The target was the cell envelope integrity inner membrane protein TolA from Serratia, possibly a single domain of it: MPLLRNATTALLAALSLTACHSNSPEPKRTGVAITDYYHDVTNAILTETIIKDSYYGQECSMSISLNRQGKVTDINNVKGFTPLCEAGMTAVFSAEIPAPPDEKTYATFKKLVIVFQPQRT

The starting binder was an antibody Fv, numbered here sequentially along each chain: VH: QVQLVQSGSELKKPGASVKVSCKASGYTSSFDSDHWVRQAPGQGLEWMGWIFIDSGELTYADDFKGRFVFSLDTSVSTAYLQISSLKAEDTAVYYCARNDFSPRTLQYWGQGTLVTVSS VL: DIVMTQSPLSLPVTPGEPASISCKSSQSLQLSDSSKKYLAWYLQKPGQSPQLLIYWGSDRASGVPDRFSGSGSGTDFTLKISRVEAEDVGVYYCKQTLVGSAFGQGTKLEIK

In silico complex, binder last:
Amino acid sequence: MPLLRNATTALLAALSLTACHSNSPEPKRTGVAITDYYHDVTNAILTETIIKDSYYGQECSMSISLNRQGKVTDINNVKGFTPLCEAGMTAVFSAEIPAPPDEKTYATFKKLVIVFQPQRT
Amino acid sequence: QVQLVQSGSELKKPGASVKVSCKASGYTSSFDSDHWVRQAPGQGLEWMGWIFIDSGELTYADDFKGRFVFSLDTSVSTAYLQISSLKAEDTAVYYCARNDFSPRTLQYWGQGTLVTVSS
Amino acid sequence: DIVMTQSPLSLPVTPGEPASISCKSSQSLQLSDSSKKYLAWYLQKPGQSPQLLIYWGSDRASGVPDRFSGSGSGTDFTLKISRVEAEDVGVYYCKQTLVGSAFGQGTKLEIK
């Protein structure tokens, strides 16, 4: 998995979902704040993401901003398959993203690029 | 305070076109969407679709794919609904509405624009 | 496409008494592992634009009196008014906020 590195570097999270996922795996805590927070953000968003059969093979990308409390304050540069983008924006708005644990983690995650890319296995 | 002010009522003949405007002021968020909602006389609310203010990306509800076109002029903070090839059944009040990004609900509503289509 | 069905469609109520409106969806408005409930309630008073009452299934919008409450989960949601007042007359709509958007048919609340 690529590591998220900065406020200006894209978070290239490939959200590869099958149509019938009901549970996210529970990741083990690594003790590395940035790695653990990446999983927290990803899982929070995936929990609210609906994937329909027509979304497979499609892509939506968007830029999001988080504040220090983990609240989404902006979504822009939305591009891709419109129904998937609507589902992705809904998921981002609905996600219960925890507060970044420290200022270094916040500085890394305050601006993200998210790519929804559902794939069949 | 967010306010949505719509253009005035329209009286049209079948086959004509109409363009309803919705001017927004007092924005508090950078990623609003404009929704259009129809209400025929004595009937309930029908969601027609939305257009994203910053990107222009849009979705039409299935019953509104075709003669209904959403557009934006961001230089004057105005969304538009254009209806072509008007039919008598298009007689309705048309509302614009905007969501607050936080709850993703229709928090702000325009006053409505009555479009009457009659021969 | 998610179909929203309200009942009753007409609701005559004596002032001071409670009222209850049901809204059912053709699909769950609550995802697995999520506590979020993708449902809102609106009131359209006579001659007015609709106004938001409830979002996320149970959260009251700003300025909405606490006699209004929303509850439910999955496919079944309820709006309750603990003590109906004359100003509460109008048509109540539920609306899903999950994917796309759909209103229920409306429930006309009247004072009898």
């Amino acid at each position: 998995m690529p590591l998220l590195r900065n406020a200006t570097t894209a978070l290239l999270a490939a959200l590869s979902l099958t149509a019938c996922h009901s549970n996210s795996p529970e990741p083990k805590r690594t003790g590395v704040a940035i790695t653990d927070y990446y999983h927290d953000v990803t899982n929070a968003i995936l929990t609210e993401t609906i994937i329909k059969d027509s979304y497979y093979g499609q892509e939506c990308s968007m830029s999001i901003s988080l504040n220090r409390q983990g609240k989404v304050t902006d979504i822009n540069n939305v591009k891709g398959f419109t129904p998937l983008c609507e589902a992705g924006m809904t998921a981002v708005f609905s996600a219960e993203i925890p507060a970044p644990p420290d200022e270094k983690t916040y500085a890394t995650f305050k601006k993200l690029v998210i790519v929804f890319q559902p794939q069949r296995t | 305070q967010v306010q949505l002010v719509q253009s005035g009522s329209e009286l049209k003949k079948p086959g004509a076109s109409v363009k309803v405007s919705c001017k927004a002021s007092g924005y508090t968020s950078s990623f609003d969407s404009d929704h259009w909602v129809r209400q025929a006389p004595g009937q309930g609310l029908e969601w027609m679709g939305w257009i994203f203010i910053d990107s222009g990306e849009l979705t039409y509800a299935d019953d509104f794919k075709g003669r209904f076109v959403f557009s934006l002029d961001t230089s004057v903070s105005t969304a538009y609904l254009q209806i072509s090839s008007l039919k008598a059944e298009d007689t309705a009040v048309y509302y614009c509405a905007r969501n607050d990004f936080s709850p993703r609900t229709l928090q702000y509503w325009g006053q409505g624009t009555l479009v009457t289509v009659s021969s | 496409d998610i179909v929203m069905t309200q009942s009753p469609l007409s609701l005559p109520v004596t002032p001071g008494e409670p009222a209850s409106i049901s809204c059912k969806s053709s699909q769950s408005l609550q995802l697995s592992d999520s506590s979020k409930k993708y449902l809102a309630w609106y009131l359209q008073k006579p001659g007015q634009s609709p106004q938001l009452l409830i979002y996320w299934g149970s959260d009251r919008a700003s300025g909405v009196p606490d006699r209004f409450s929303g509850s439910g989960s999955g496919t079944d949601f309820t709006l309750k008014i603990s003590r109906v007042e004359a100003e509460d007359v109008g048509v109540y709509y539920c609306k899903q906020t999950l994917v796309g958007s759909a209103f229920g048919q409306g429930t006309k609340l009247e004072i009898k």

The site combined a helical face of the target, bearing E86, M89, T90, F93 and S94, with a strand at T73 to I75 and a patch around E48 and I50. Heavy-chain F31 lay against the strand and target F93, while heavy-chain W50 hydrogen-bonded to target E86. Light-chain L31 and L98 covered target I50, light-chain Y38 linked target E48 and S94, and light-chain K36 formed a salt bridge with target E96. All structures and mutation effects were computed, not measured.

## Mutant 1: heavy-chain S55R

With heavy-chain S55R, the binder was predicted to bind far worse than the starting design, the first incumbent. This CDR-H2 serine had only grazed target V78, and the mutant could not be placed reliably. There may have been too little room for a long, charged side chain.

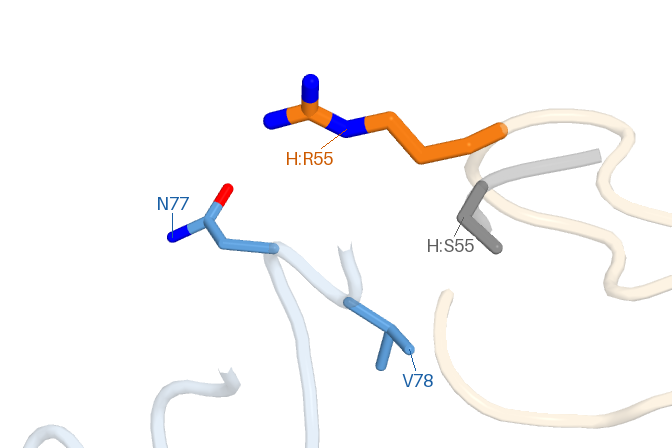
Heavy-chain S55R is overlaid on the earlier pose near target N77 and V78, with the old side chain gray, the new one orange and target residues blue. Throughout, dashed lines are the polar contacts of just the one model drawn; the text goes by what most predictions agree on, which may be fewer bonds.

## Mutant 2: heavy-chain L58Y and light-chain L31N

Heavy-chain L58Y with light-chain L31N gave looser predicted binding than the incumbent. Heavy-chain L58 had made no consistent contact, whereas light-chain L31 had rested against target E48 and I50. The new pose was uncertain. Losing nonpolar cover for I50 was a plausible cause, but neither mutation was tested alone.

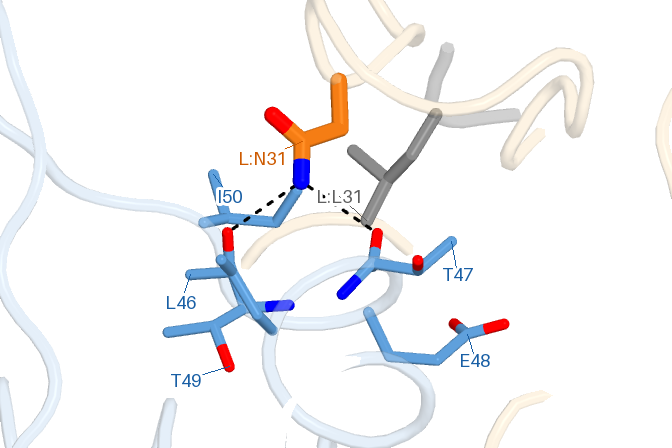
Light-chain L31N is shown beside target L46 to I50.

## Mutant 3: heavy-chain D54G

Placed in the incumbent, heavy-chain D54G appeared highly unfavorable to modelled binding. The aspartate had only brushed target N77, and the mutant had no dependable pose, so contacts did not explain the loss. Glycine may have unsettled the shape of CDR-H2.

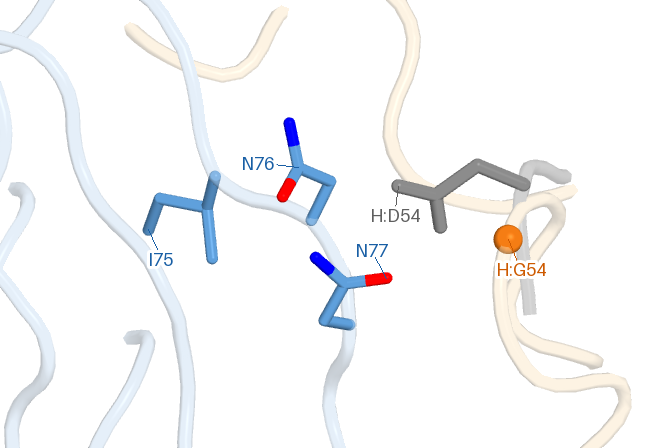
Heavy-chain D54G is shown with target I75, N76 and N77.

## Mutant 4: heavy-chain R104F

With heavy-chain R104F installed, the design was predicted to be a superior binder and became the incumbent. The CDR-H3 arginine had hydrogen-bonded to target T90; the phenylalanine lay against target E86 instead, perhaps suiting the nonpolar stem of that glutamate.

Elsewhere, heavy-chain S30 gained a hydrogen bond to the target T73 backbone, and heavy-chain F52 reached target I75. Heavy-chain D54 came near the like-charged target D74, while packing was lost between heavy-chain E57 and target T82 and between light-chain K36 and target E96. The gain may have reflected this wider resettling as well as the ring itself.

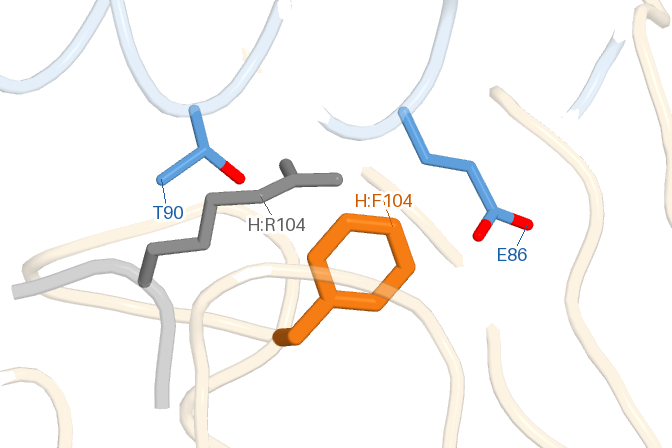
Heavy-chain R104F is shown with target E86 and T90, the old binder overlaid on the new pose.

## Mutant 5: light-chain L98P

Light-chain L98P badly hurt predicted binding. The CDR-L3 leucine had touched target I50 and hydrogen-bonded through its backbone to target T90. No reliable pose emerged with proline, which restricts the backbone and lacks an amide hydrogen, and so could have disrupted both interactions.

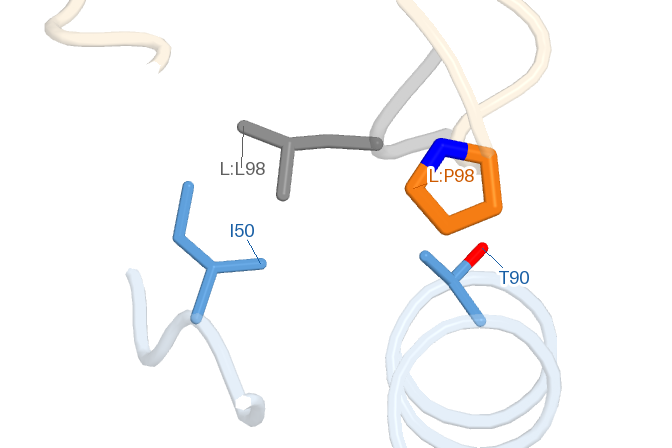
Light-chain L98P is overlaid on the earlier pose beside target I50 and T90.

## Mutant 6: light-chain V99D

Once light-chain V99D was made, the binder was expected to bind far worse. The valine had sat against target E86 and A87, and the mutant's placement was uncertain. Replacing a nonpolar contact with a negative charge near E86 probably carried a cost.

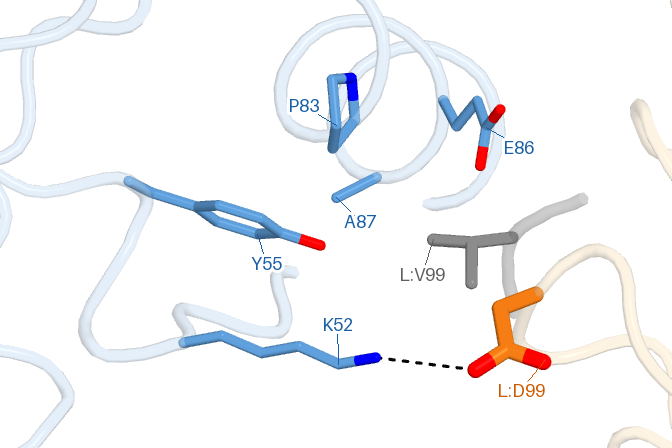
Light-chain V99D is shown among target K52, Y55, P83, E86 and A87.

## Mutant 7: light-chain G100I

Light-chain G100I left computed binding much looser than the incumbent's. The glycine backbone had hydrogen-bonded to target E86, and the mutant found no convincing pose. A branched side chain may have blocked that close approach or distorted the loop.

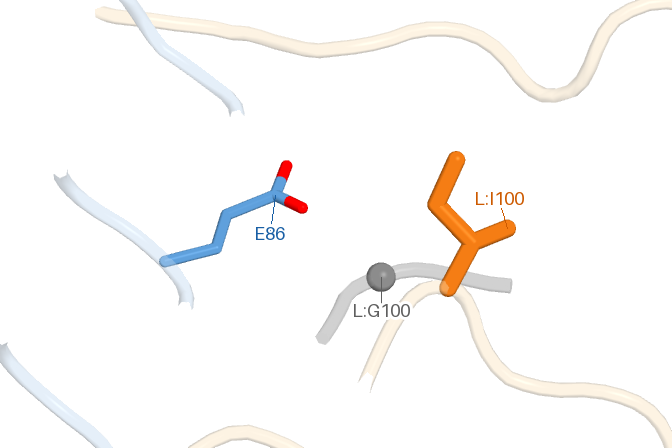
Light-chain G100I is shown next to target E86.

## Mutant 8: heavy-chain F104Y

Heavy-chain F104Y seemed unfavorable to predicted binding. Tyrosine hydrogen-bonded to target E86 where phenylalanine had packed against it. Contacts also formed between heavy-chain F31 and target D74, heavy-chain E57 and target T82, and light-chain K36 and target E96. However, light-chain L98 lost its backbone bond to target T90, and light-chain V99 left target E86 and A87. The additions apparently did not repay the disturbance to CDR-L3.

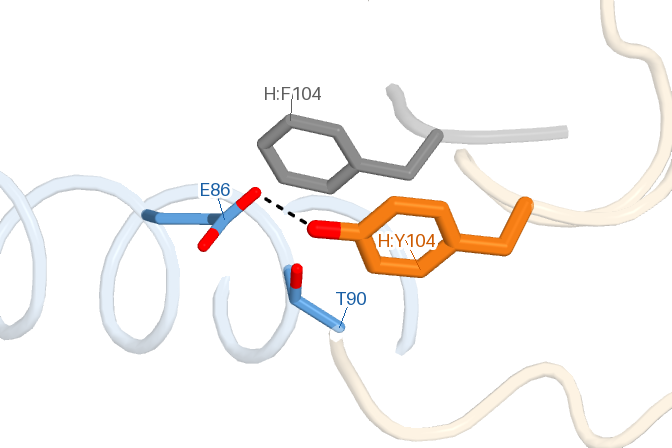
Heavy-chain F104Y is shown with target E86 and T90.

## Mutant 9: heavy-chain S30G

Carrying heavy-chain S30G, the design was modelled as a roughly equivalent binder, and the incumbent stayed. Glycine gave up the serine's hydrogen bond to the target T73 backbone and made no lasting contact of its own, suggesting that this bond contributed little.

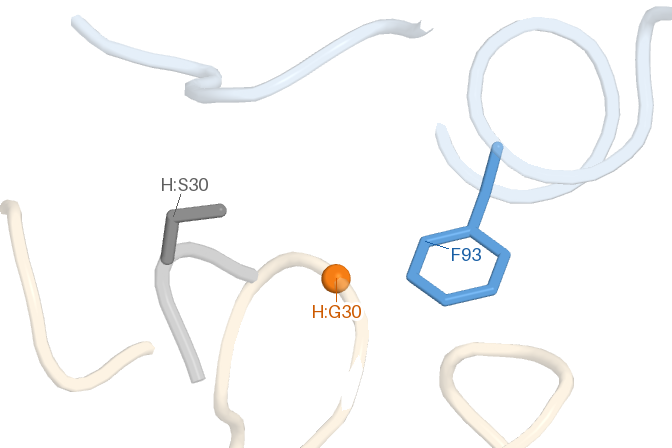
Heavy-chain S30G is shown with target F93, the old binder overlaid on the new pose.

## Mutant 10: light-chain L31F

Light-chain L31F sharply weakened computed binding. The CDR-L1 leucine had fitted against target E48, T49 and I50, whereas the mutant could not be positioned with confidence. Since phenylalanine is also nonpolar, size and shape probably mattered here.

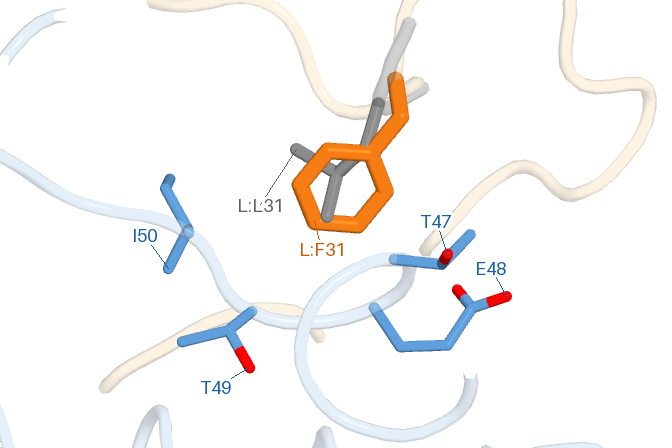
Light-chain L31F is overlaid on the earlier pose beside target T47 to I50.

## Mutant 11: heavy-chain S55G

With heavy-chain S55G, the binder was predicted to bind better, and it became the incumbent. Serine had only skimmed target N76 and glycine made no persistent contact, so no new interaction explained the gain. Together with the arginine result, this suggested a turn that preferred minimal bulk or glycine's backbone freedom.

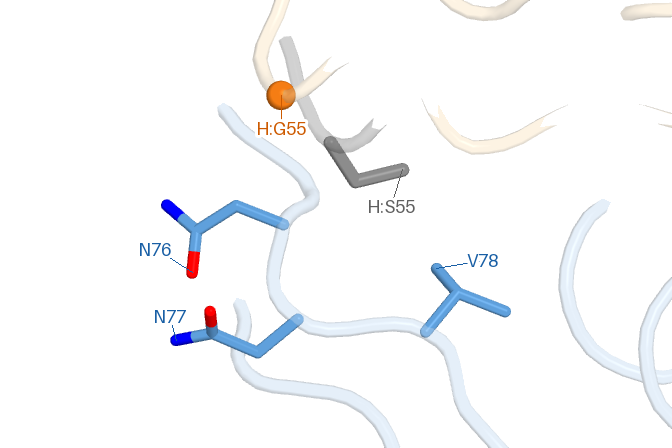
Heavy-chain S55G is shown near target N76, N77 and V78.

## Mutant 12: light-chain Y38I

Light-chain Y38I came out far looser than the incumbent in predicted binding. Tyrosine had hydrogen-bonded to target E48 and S94 while leaning on target T90 and S94. The mutant's pose was unresolved; isoleucine presumably lacked both the reach and the hydroxyl needed to join these parts of the site.

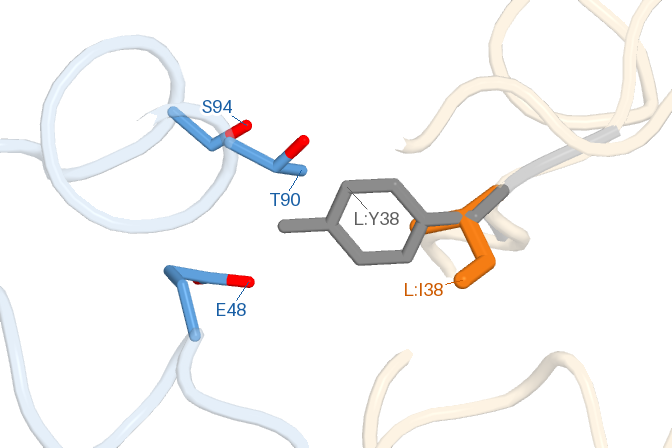
Light-chain Y38I is overlaid on the earlier pose with target E48, T90 and S94.

## Mutant 13: heavy-chain F31N

In the incumbent, heavy-chain F31N looked strongly unfavorable to computed binding. The CDR-H1 phenylalanine had nestled against target I75 and F93, and no trustworthy pose remained without it. A small polar amide was probably a poor match for this hydrophobic patch.

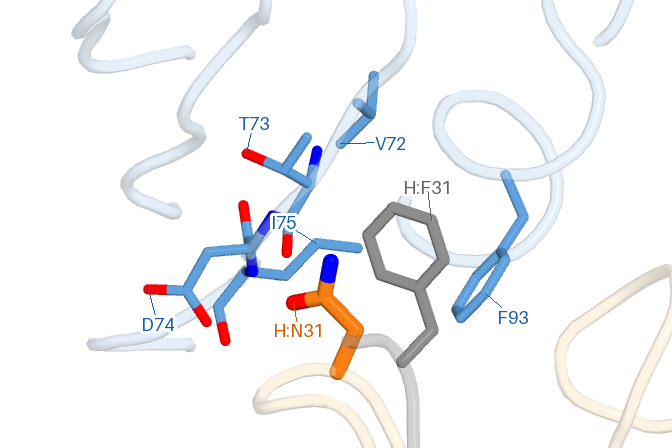
Heavy-chain F31N is overlaid on the earlier pose near target V72 to I75 and F93.

## Mutant 14: heavy-chain F104G

With heavy-chain F104G installed, the design was expected to be a far inferior binder. The mutation removed the ring that had lain against target E86 and left the pose uncertain. Lost packing and a more flexible CDR-H3 could both have contributed.

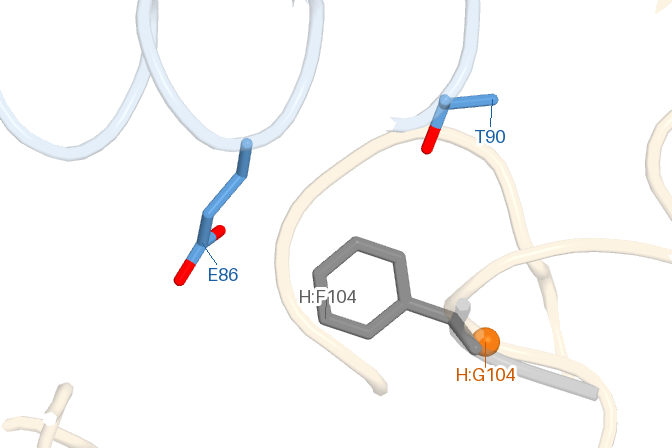
Heavy-chain F104G is overlaid on the earlier pose beside target E86 and T90.

## Mutant 15: heavy-chain F31I

Heavy-chain F31I greatly hurt modelled binding. Where phenylalanine had met target I75 and F93, isoleucine held no stable contact, and the binder shifted on the target. Hydrophobicity alone seemed insufficient without the ring's reach and flat face.

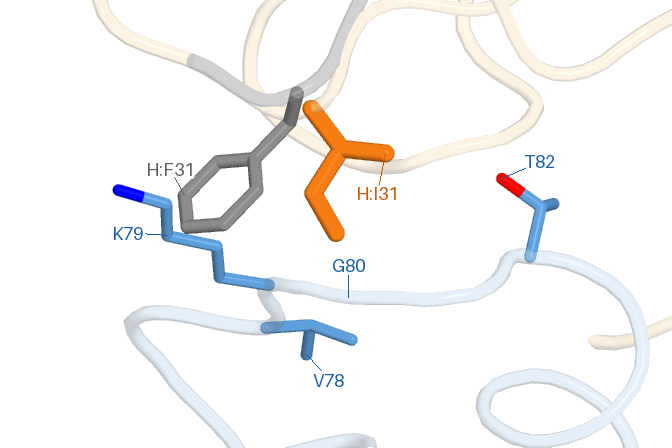
Heavy-chain F31I is shown with target V78, K79, G80 and T82, the old binder overlaid on the new pose.

## Mutant 16: heavy-chain E57F and light-chain D33G

When heavy-chain E57F and light-chain D33G were made together, the binder was predicted to bind better, and both were kept. Heavy-chain E57 had contacted target V78; phenylalanine extended that packing to target T82 and C85. Light-chain position 33 only grazed target T47 before and after. The broader packing offered one explanation, and shedding negative charge near an acidic site another, but neither mutation could be credited alone.

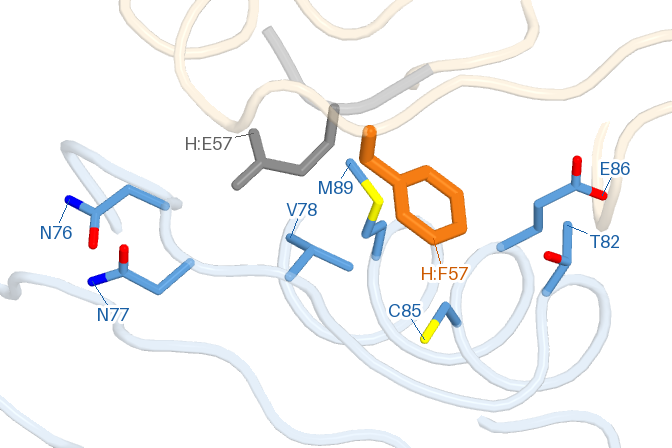
Heavy-chain E57F is shown with target residues including V78, T82, C85 and M89.

## Mutant 17: heavy-chain F31I and light-chain V99D

Heavy-chain F31I with light-chain V99D gave looser computed binding than the incumbent. Isoleucine retained contact with target D74, I75 and F93, exchanging V72 for T73. Aspartate traded the valine's packing against target E86 and A87 for a salt bridge to target K52. Heavy-chain T59 gained packing with target E86, as did light-chain K36 with target E96, while heavy-chain S102 lost target F93.

The new contacts apparently fell short of replacing the old. Each mutation alone had cost more, but in earlier incumbents, so the milder loss did not show that they compensated for each other.

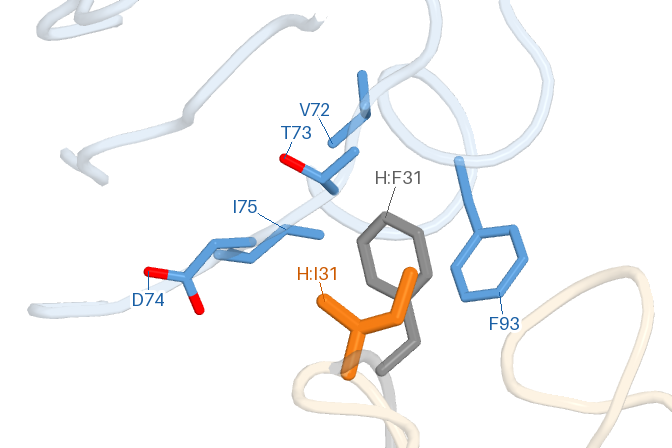
Heavy-chain F31I is shown against target V72 to I75 and F93.

## The final design and what the target favored

The best design was mutant 16, carrying heavy-chain S55G, E57F and R104F and light-chain D33G. Its interface was confidently modelled, and its predicted binding was far better than that of the start.

Its sequence was: VH: QVQLVQSGSELKKPGASVKVSCKASGYTSSFDSDHWVRQAPGQGLEWMGWIFIDGGFLTYADDFKGRFVFSLDTSVSTAYLQISSLKAEDTAVYYCARNDFSPFTLQYWGQGTLVTVSS VL: DIVMTQSPLSLPVTPGEPASISCKSSQSLQLSGSSKKYLAWYLQKPGQSPQLLIYWGSDRASGVPDRFSGSGSGTDFTLKISRVEAEDVGVYYCKQTLVGSAFGQGTKLEIK

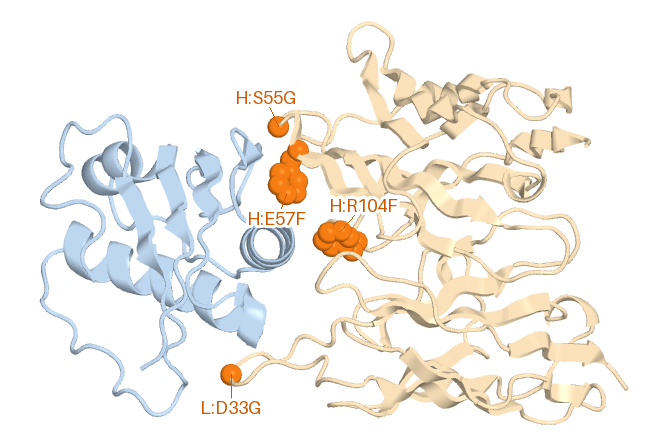
The whole final complex is shown with the target pale blue, the binder pale orange and side chains that differ from the start as orange spheres.

On the heavy chain, the predictions favored phenylalanine at 31, against target I75 and F93, and at 104, against target E86, where it outdid arginine, tyrosine and glycine. They favored glycine at heavy-chain 55 but aspartate over glycine at 54, and tolerated glycine at 30. Heavy-chain F57, spanning target V78, T82 and C85, was supported only together with light-chain G33.

On the light chain, they favored leucine at 31 beside target I50, tyrosine at 38 bonding to target E48 and S94, and an intact L98, V99 and G100, which supplied compact nonpolar packing and backbone bonds to target T90 and E86. Heavy-chain W50, F52 and T59 and light-chain S34 and K36 also made contacts but were never varied.

The predictions argued against adding bulk at heavy-chain 55 or light-chain 31 and 100, putting proline at light-chain 98 or aspartate at 99, and removing the rings at heavy-chain 31 and 104 or light-chain 38. Around target E86, they preferred keeping the fitted packing to trading it for a new hydrogen bond or salt bridge.